Engineer: How does a nanobody grip a surface where greasy valines and isoleucines lie among positively charged lysines and arginine? The target is a secretion system C-terminal sorting domain-containing protein from Flavobacteriaceae.

Its sequence is: MIKKLLLTLFLTTSAMSFSQTKTLEKLSAAPNPFTISTNITFNANNVSKITLNVRNVLGKIVFKKEYTTKIGKNSIAFYKDDLATGIYIYSIRDKKEIISKRFVIK

The starting nanobody is: EVQLVESGGGLVQPGGSLTLSCAASGFTFSSFFLAWYRQAPGKKRELVAGVDPDGDTYYMDSVKGRFTISRDNAKNSVYLQMNSLRAEDTAVYYCAAFDLEHPSKEYWGQGTLVTVSS

Predicted complex (target, then binder):
């Protein structure tokens, strides 16, 4: 009885330990589409390192940079520079999760 | 089931014209960025033309003035009018639809071959 109770408690605790709390939310780019620049915004629930990746339709990373978040709203200015007109995936990734959306460069 | 079905490809002489059509089923186009891509043998797939939900159009430089993209949300369709065709336009042409808010909603047709040859 005690061994089965301890095992049940261990399994229950392990299941609760696998539940994830969101660390990144509300990813957005405005303006979208943009010609010169956009502001990529998101909310972070922790101070952490994140990577911003931008990928073209072929999956190639065309931009990658690391940032340190603050709790609450974060904003990153992103510039067209030499990127071609088209549709892109932009992603932010921390240790626990990735969130992605698309923007259009005009 | 989500499908994009292209039609209108074929063999055409240089200087000729073709109209490509793409019809969607299983979803509605109205909020999507719609595009035509092409891939020639041994080349990377490249954007040819795009049209966003607001109707703004996008073209690669080599097709500007010769190709026109249009969308008809009521018919759930997107079109590519190709004029003044050149041998370099020979490729498989793909219809694509992209949701800006949900990147997993990315749909491609199977492609239609356009051959520009004498």
């Amino acid at each position: 009885m005690i061994k089965k109770l301890l095992l049940t408690l261990f399994l229950t605790t392990s299941a609760m330990s696998f539940s994830q709390t969101k660390t990144l939310e509300k990813l957005s780019a405005a303006p979208n589409p943009f010609t010169i620049s956009t502001n990529i915004t998101f909310n972070a629930n922790n101070v952490s390192k994140i990577t911003l990746n931008v990928r073209n339709v072929l999956g190639k990373i065309v931009f990658k940079k690391e940032y340190t978040t603050k709790i609450g709203k974060n904003s990153i200015a992103f510039y067209k520079d030499d990127l071609a007109t088209g549709i892109y995936i932009y992603s932010i990734r921390d240790k626990k999760e990735i969130i992605s959306k698309r923007f259009v460069i005009k | 089931e989500v499908q994009l079905v292209e039609s209108g490809g074929g063999l055409v002489q240089p200087g000729g014209s073709l109209t490509l059509s793409c019809a969607a089923s299983g979803f509605t186009f109205s909020s999507f960025f719609l595009a035509w891509y092409r891939q020639a043998p041994g080349k990377k797939r490249e954007l040819v033309a795009g049209v966003d939900p607001d109707g703004d159009t996008y073209y690669m430089d080599s097709v500007k003035g010769r190709f026109t993209i249009s969308r008809d949300n009521a018919k759930n369709s997107v079109y590519l009018q190709m004029n003044s065709l050149r041998a370099e336009d020979t490729a498989v042409y793909y219809c694509a639809a992209f949701d800006l808010e949900h990147p997993s909603k990315e749909y491609w047709g199977q492609g239609t071959l356009v051959t520009v040859s004498s």

Analyst: Every structure here is predicted, and every verdict on binding is computed from those structures rather than measured. Numbering runs sequentially along each chain, without an antibody scheme.

The site lies mostly on strands. The binder's F33, Y37, F98 and W108 between them cover the target's nonpolar V57, I87 and V104. Its acidic D56, E101 and E106 pair with the target's K106, K101 and R102, respectively. Each variant is compared with the parent sequence, meaning the best design so far.

Engineer: Does the D52V variant, in CDR2, outperform the parent sequence at binding?

Analyst: No, it is predicted to underperform badly. The aspartate only grazes the target's P33, and with valine the binder cannot be placed reliably. A nonpolar group seems a natural neighbour for proline, so that faint contact does not explain the loss.

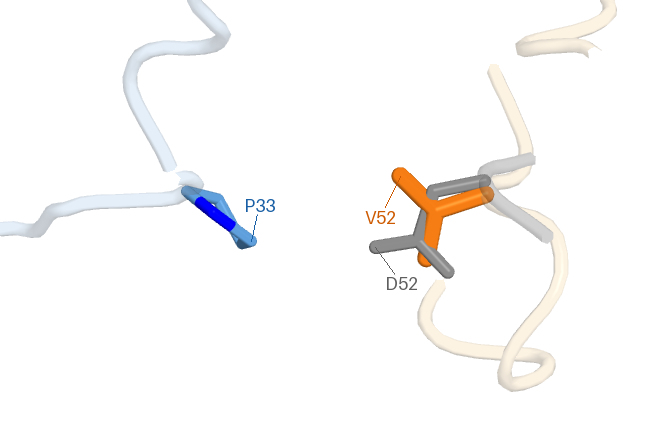
D52V overlaid on the parent pose near target P33, with the old side chain gray, the new one orange and the target blue. Each close-up shows one of several predicted models, with close polar atoms joined by dashes; the text follows the consensus of the predictions, so the two can differ.

Engineer: Would you expect L100W, in CDR3, to loosen the binder's hold?

Analyst: Yes, the modelled hold loosens greatly. The leucine rests against the target's I87 and R102, and its backbone hydrogen-bonds to that of R102. Tryptophan leaves no dependable pose, perhaps because its bulk keeps the two backbones apart.

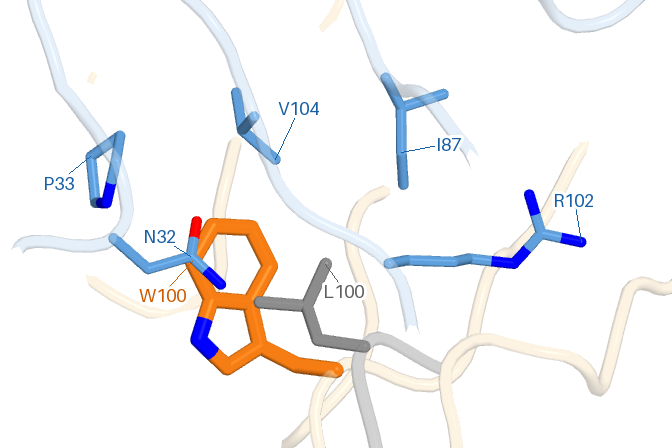
L100W overlaid on the parent pose, with target N32, P33, I87, R102 and V104.

Engineer: Would D56S, in CDR2, destabilise the complex?

Analyst: Yes, the prediction is a much less stable complex. The aspartate forms a salt bridge with the target's K106, while the serine variant has no clear placement. Losing a negative charge beside this basic surface is a plausible cause.

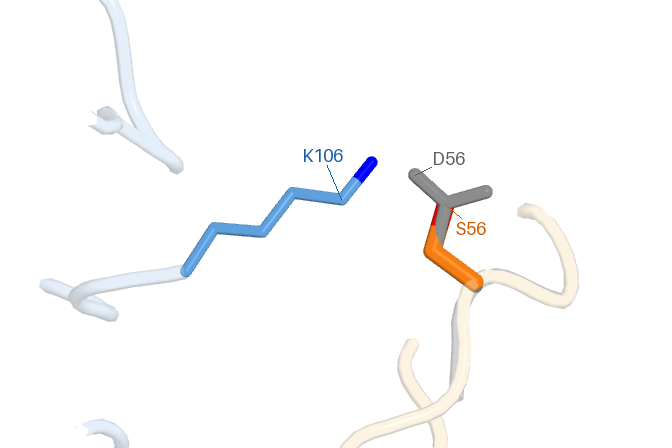
D56S overlaid on the parent pose beside target K106.

Engineer: Does Y58N, also in CDR2, bind better than the parent sequence?

Analyst: No, predicted binding is far worse. The tyrosine lies against the target's T85, V104 and K106, and with asparagine the docking becomes uncertain. A short polar amide is probably poor cover for the nonpolar parts of those residues.

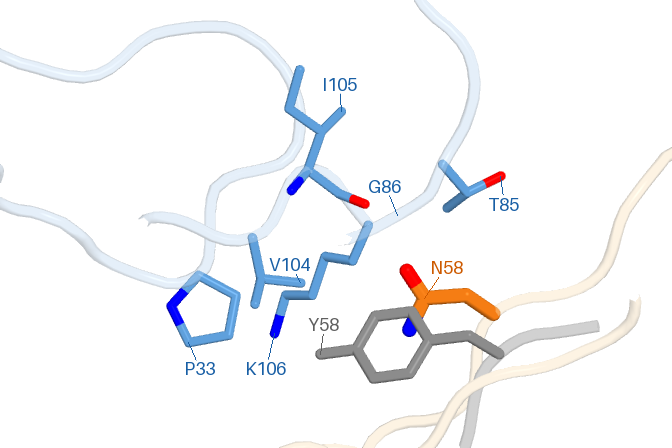
Y58N with target P33, T85, G86, V104, I105 and K106.

Engineer: Would you expect Y58L to loosen the hold?

Analyst: No, it is predicted to tighten it greatly, and this variant becomes the parent sequence. Leucine keeps contact with the target's T85 and K106 but gives up V104. Elsewhere, binder P103 gains packing against target R102, while binder L100 leaves target I87. Taken with asparagine, this suggests the position needs nonpolar character but no ring, although the contacts hardly explain so large a gain.

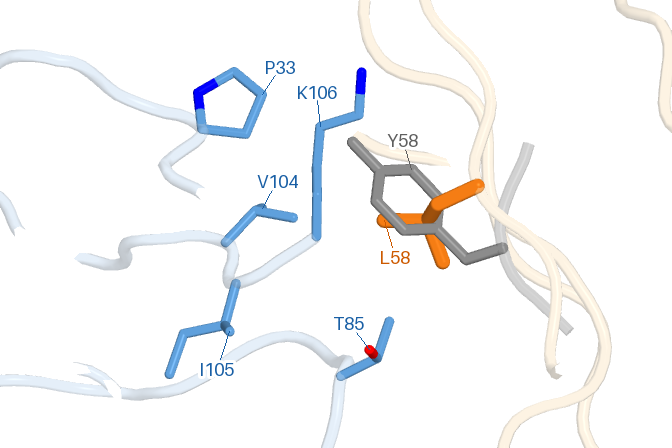
Y58L with target P33, T85, V104, I105 and K106.

Engineer: Would D99N, in CDR3, make the complex less stable?

Analyst: Yes, far less, by prediction. The aspartate just brushes the target's R102, yet asparagine yields no trustworthy pose. Because the swap preserves size and removes charge, longer-range attraction or an effect on loop shape may be involved.

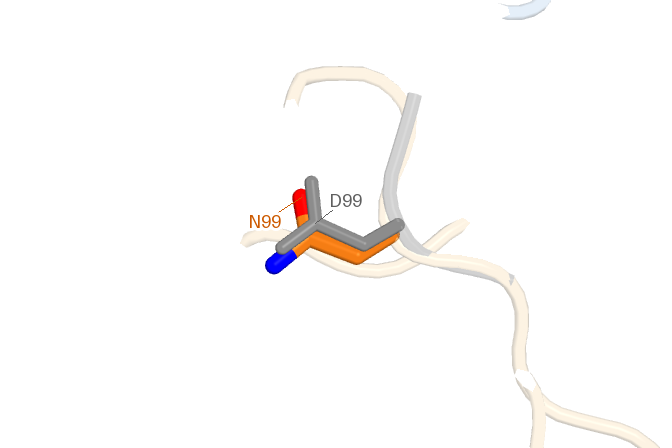
D99N overlaid on the parent pose, with no target residue near enough to draw.

Engineer: Does E106H, further along CDR3, outperform the parent sequence?

Analyst: No, its computed binding falls far short. The glutamate makes a salt bridge with the target's R102, and the histidine variant finds no convincing position. Histidine is mostly neutral, so it presumably cannot replace that charge pairing.

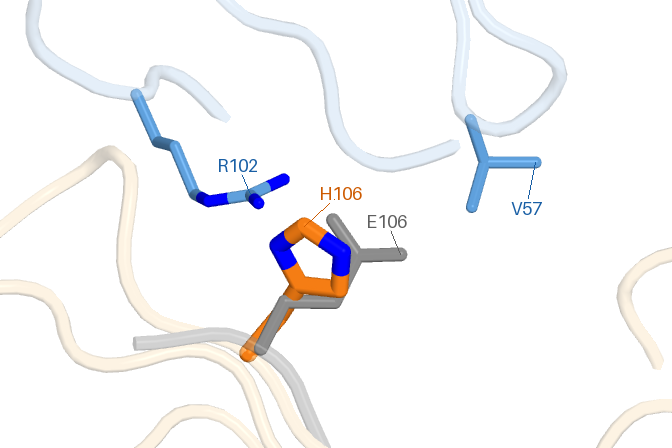
E106H overlaid on the parent pose, with target V57 and R102.

Engineer: Would P103D, in the same loop, weaken the grip?

Analyst: Yes, the predicted grip is much weaker. The proline nestles against the target's I89, S100, K101 and R102, with a backbone hydrogen bond to R102. With aspartate, no reliable arrangement emerges. Even beside basic residues, an added acid apparently cannot make up for the ring's packing and rigidity.

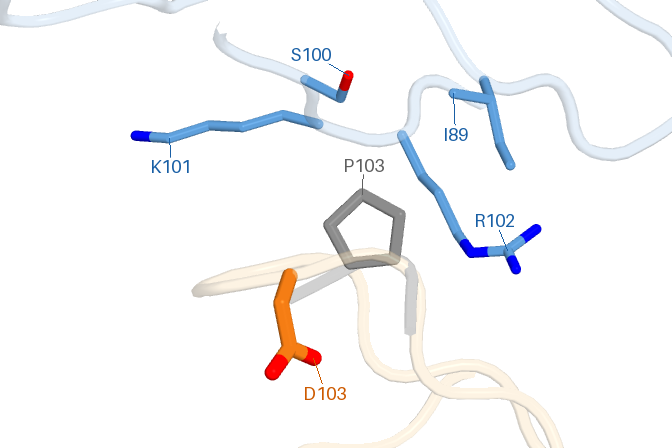
P103D overlaid on the parent pose, with target I89, S100, K101 and R102.

Engineer: Would you expect F98M, near the start of CDR3, to destabilise the complex?

Analyst: Yes, the modelled complex is strongly destabilised. The phenylalanine spans the target's V57, I87 and R102, whereas methionine leaves the binder's placement in doubt. A flexible chain, though nonpolar, may be unable to stand in for a flat ring.

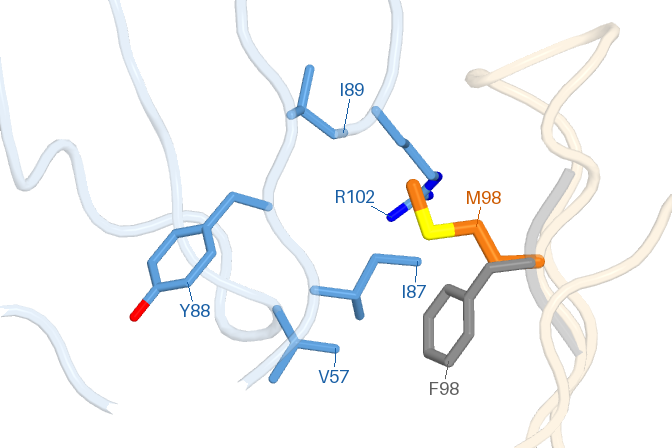
F98M overlaid on the parent pose, with target V57, I87, Y88, I89 and R102.

Engineer: Back in CDR2, does D52R beat the parent sequence at binding?

Analyst: No, it is predicted to do far worse. Where aspartate skims the target's P33, arginine packs against it and hydrogen-bonds to the backbone of target N32. Binder D56 also regains its salt bridge to target K106, which the current parent lacks. These added contacts do not explain the result, though bringing positive charge to a basic site may be costly.

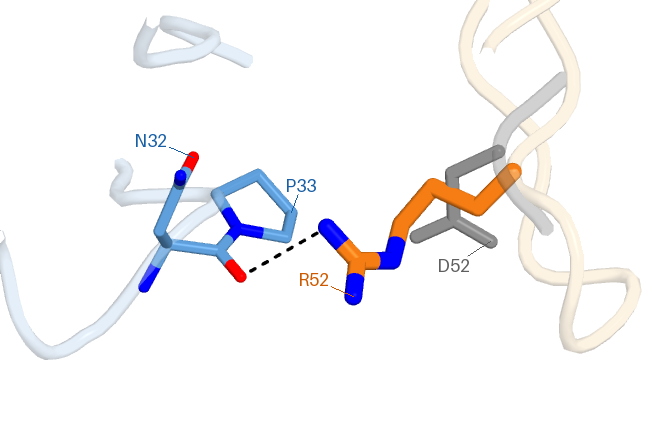
D52R with target N32 and P33.

Engineer: Would F98Y loosen the hold?

Analyst: Yes, the expected hold is much looser. Tyrosine retains the ring that meets the target's V57, I87 and R102, yet the variant cannot be docked with confidence. Its hydroxyl may crowd the patch or be buried without a partner.

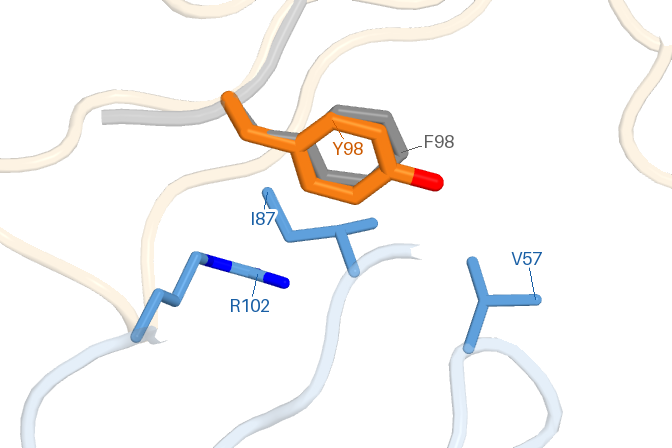
F98Y overlaid on the parent pose, with target V57, I87 and R102.

Engineer: Would D99Y destabilise the complex?

Analyst: Yes, severely, according to the prediction. The aspartate's light touch on target R102 gives way to an unresolved pose. Asparagine and tyrosine differ widely in size and both fare badly, which suggests the carboxylate itself matters.

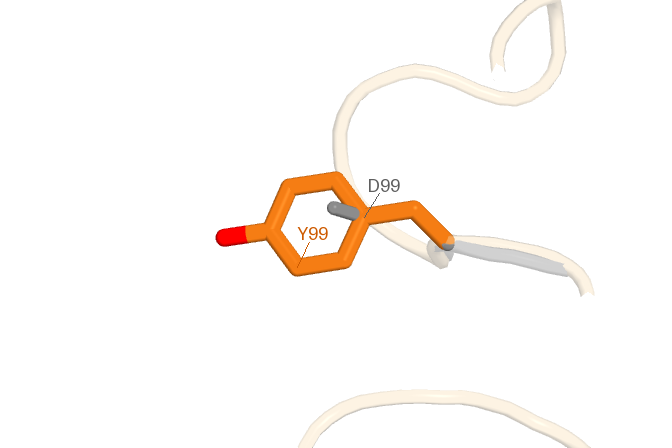
D99Y overlaid on the parent pose, with no target residue close enough to show.

Engineer: Does the F98L variant outperform the parent sequence?

Analyst: No, its predicted binding is far poorer. Phenylalanine's packing on the target's V57, I87 and R102 is replaced by no credible pose. Leucine suits binder position 58, but here it may offer too little flat surface.

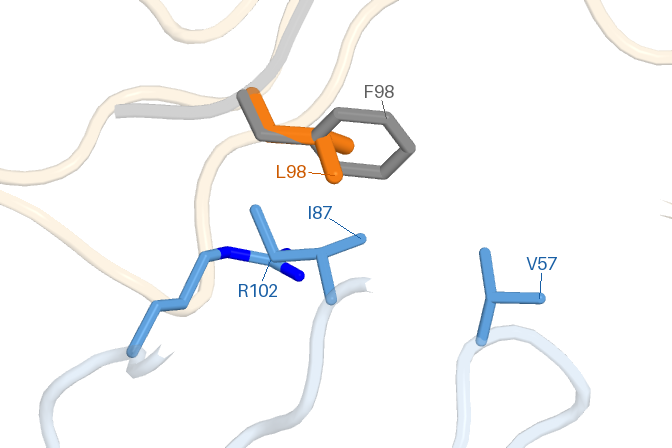
F98L overlaid on the parent pose, with target V57, I87 and R102.

Engineer: Would you expect D52T to loosen the hold?

Analyst: No, the modelled hold tightens, and D52T joins Y58L in the parent sequence. Threonine packs against the target's P33, which aspartate hardly reaches. Binder D56 now also rests on that proline, and binder L58 picks up target V104. Threonine has roughly valine's shape, so I infer that its hydroxyl matters, perhaps by preserving polar interactions while the methyl supplies packing.

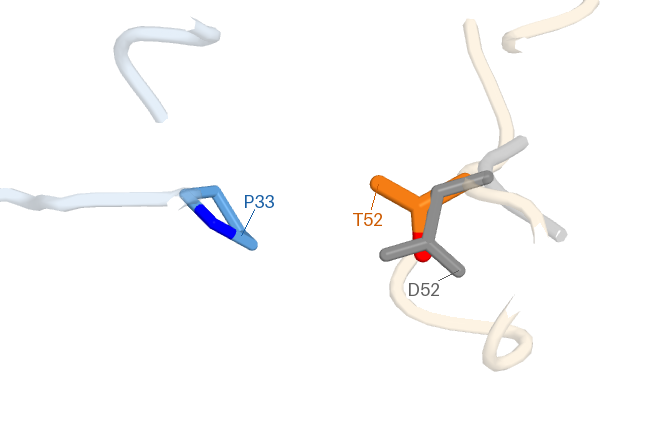
D52T beside target P33.

Engineer: Would F98I make the complex less stable?

Analyst: Yes, computed stability drops sharply. The parent's ring still covers the target's V57, I87 and R102, while isoleucine gives no well-defined placement. Its compact, branched shape probably cannot span the same surface.

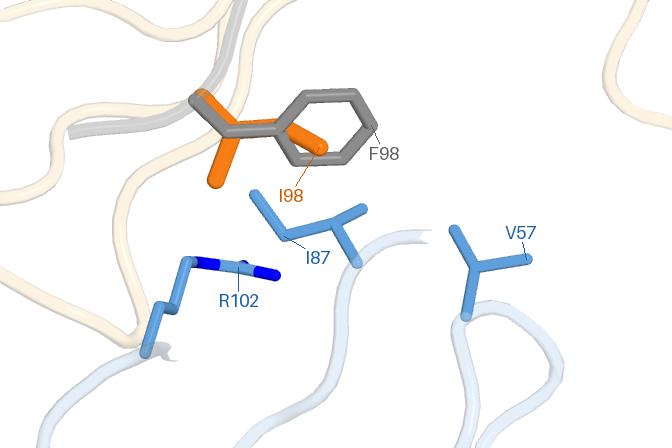
F98I overlaid on the parent pose, with target V57, I87 and R102.

Engineer: Does F33V, in CDR1, bind better than the parent sequence?

Analyst: No, it is predicted to bind far worse. This phenylalanine sits on the target's I87 and V104, and with valine the pose is uncertain. The shorter side chain likely falls short of that hydrophobic pair.

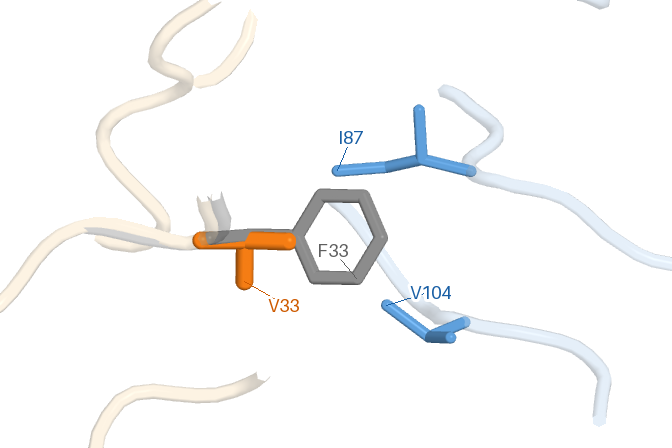
F33V overlaid on the parent pose, with target I87 and V104.

Engineer: Would E106D loosen the hold?

Analyst: Yes, the predicted hold loosens, though less drastically than with histidine. Aspartate keeps the salt bridge to the target's R102, and binder D99 gains a backbone hydrogen bond to that arginine. The contacts do not account for the decline, but the shorter acid may pair in a more strained geometry.

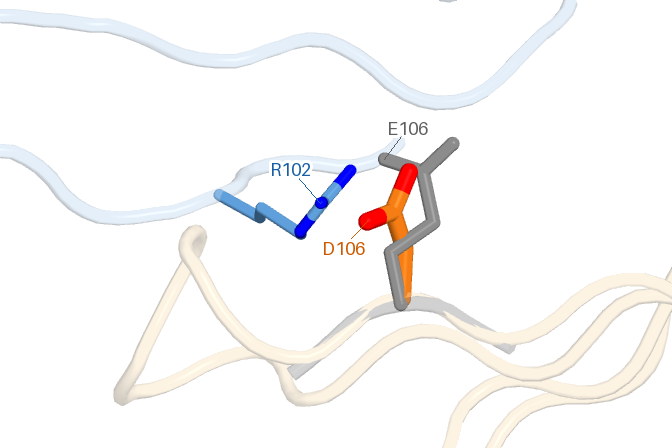
E106D beside target R102.

Engineer: Which design comes out best overall?

Analyst: The one carrying Y58L and D52T, which has a confidently modelled interface and far better predicted binding than the start.

Its sequence is: EVQLVESGGGLVQPGGSLTLSCAASGFTFSSFFLAWYRQAPGKKRELVAGVTPDGDTLYMDSVKGRFTISRDNAKNSVYLQMNSLRAEDTAVYYCAAFDLEHPSKEYWGQGTLVTVSS

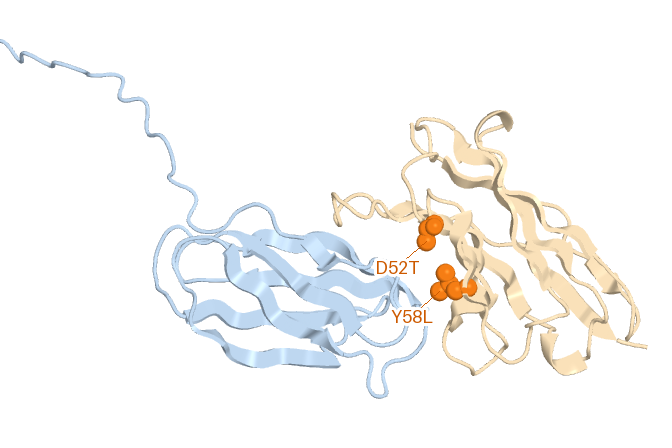
The final complex, with the target pale blue, the binder pale orange and the D52T and Y58L side chains as orange spheres.

Engineer: So what does this target want from a binder?

Analyst: The predictions favor nonpolar cover for the target's V57, I87 and V104, with acids near its basic residues. On the binder, that means phenylalanine at 33 and 98, with framework Y37 and W108, both untested, also resting on target V57.

In CDR3, they favor L100 and P103, whose backbones hydrogen-bond to target R102, a full-length glutamate at 106 to pair with that arginine, and aspartate at 99 despite its scant contact. Binder E101, also untested, pairs with target K101. In CDR2, they favor a small, partly polar threonine at 52 against target P33, and leucine at 58 against target T85 and V104.

They disfavor removing the binder's acids at 56, 99 or 106, shrinking 33, enlarging 100, or replacing F98 with even a close relative. The same goes for valine or arginine at 52, asparagine at 58 and aspartate at 103. Extra contacts alone do not ensure better predicted binding, so shape and charge need matching position by position.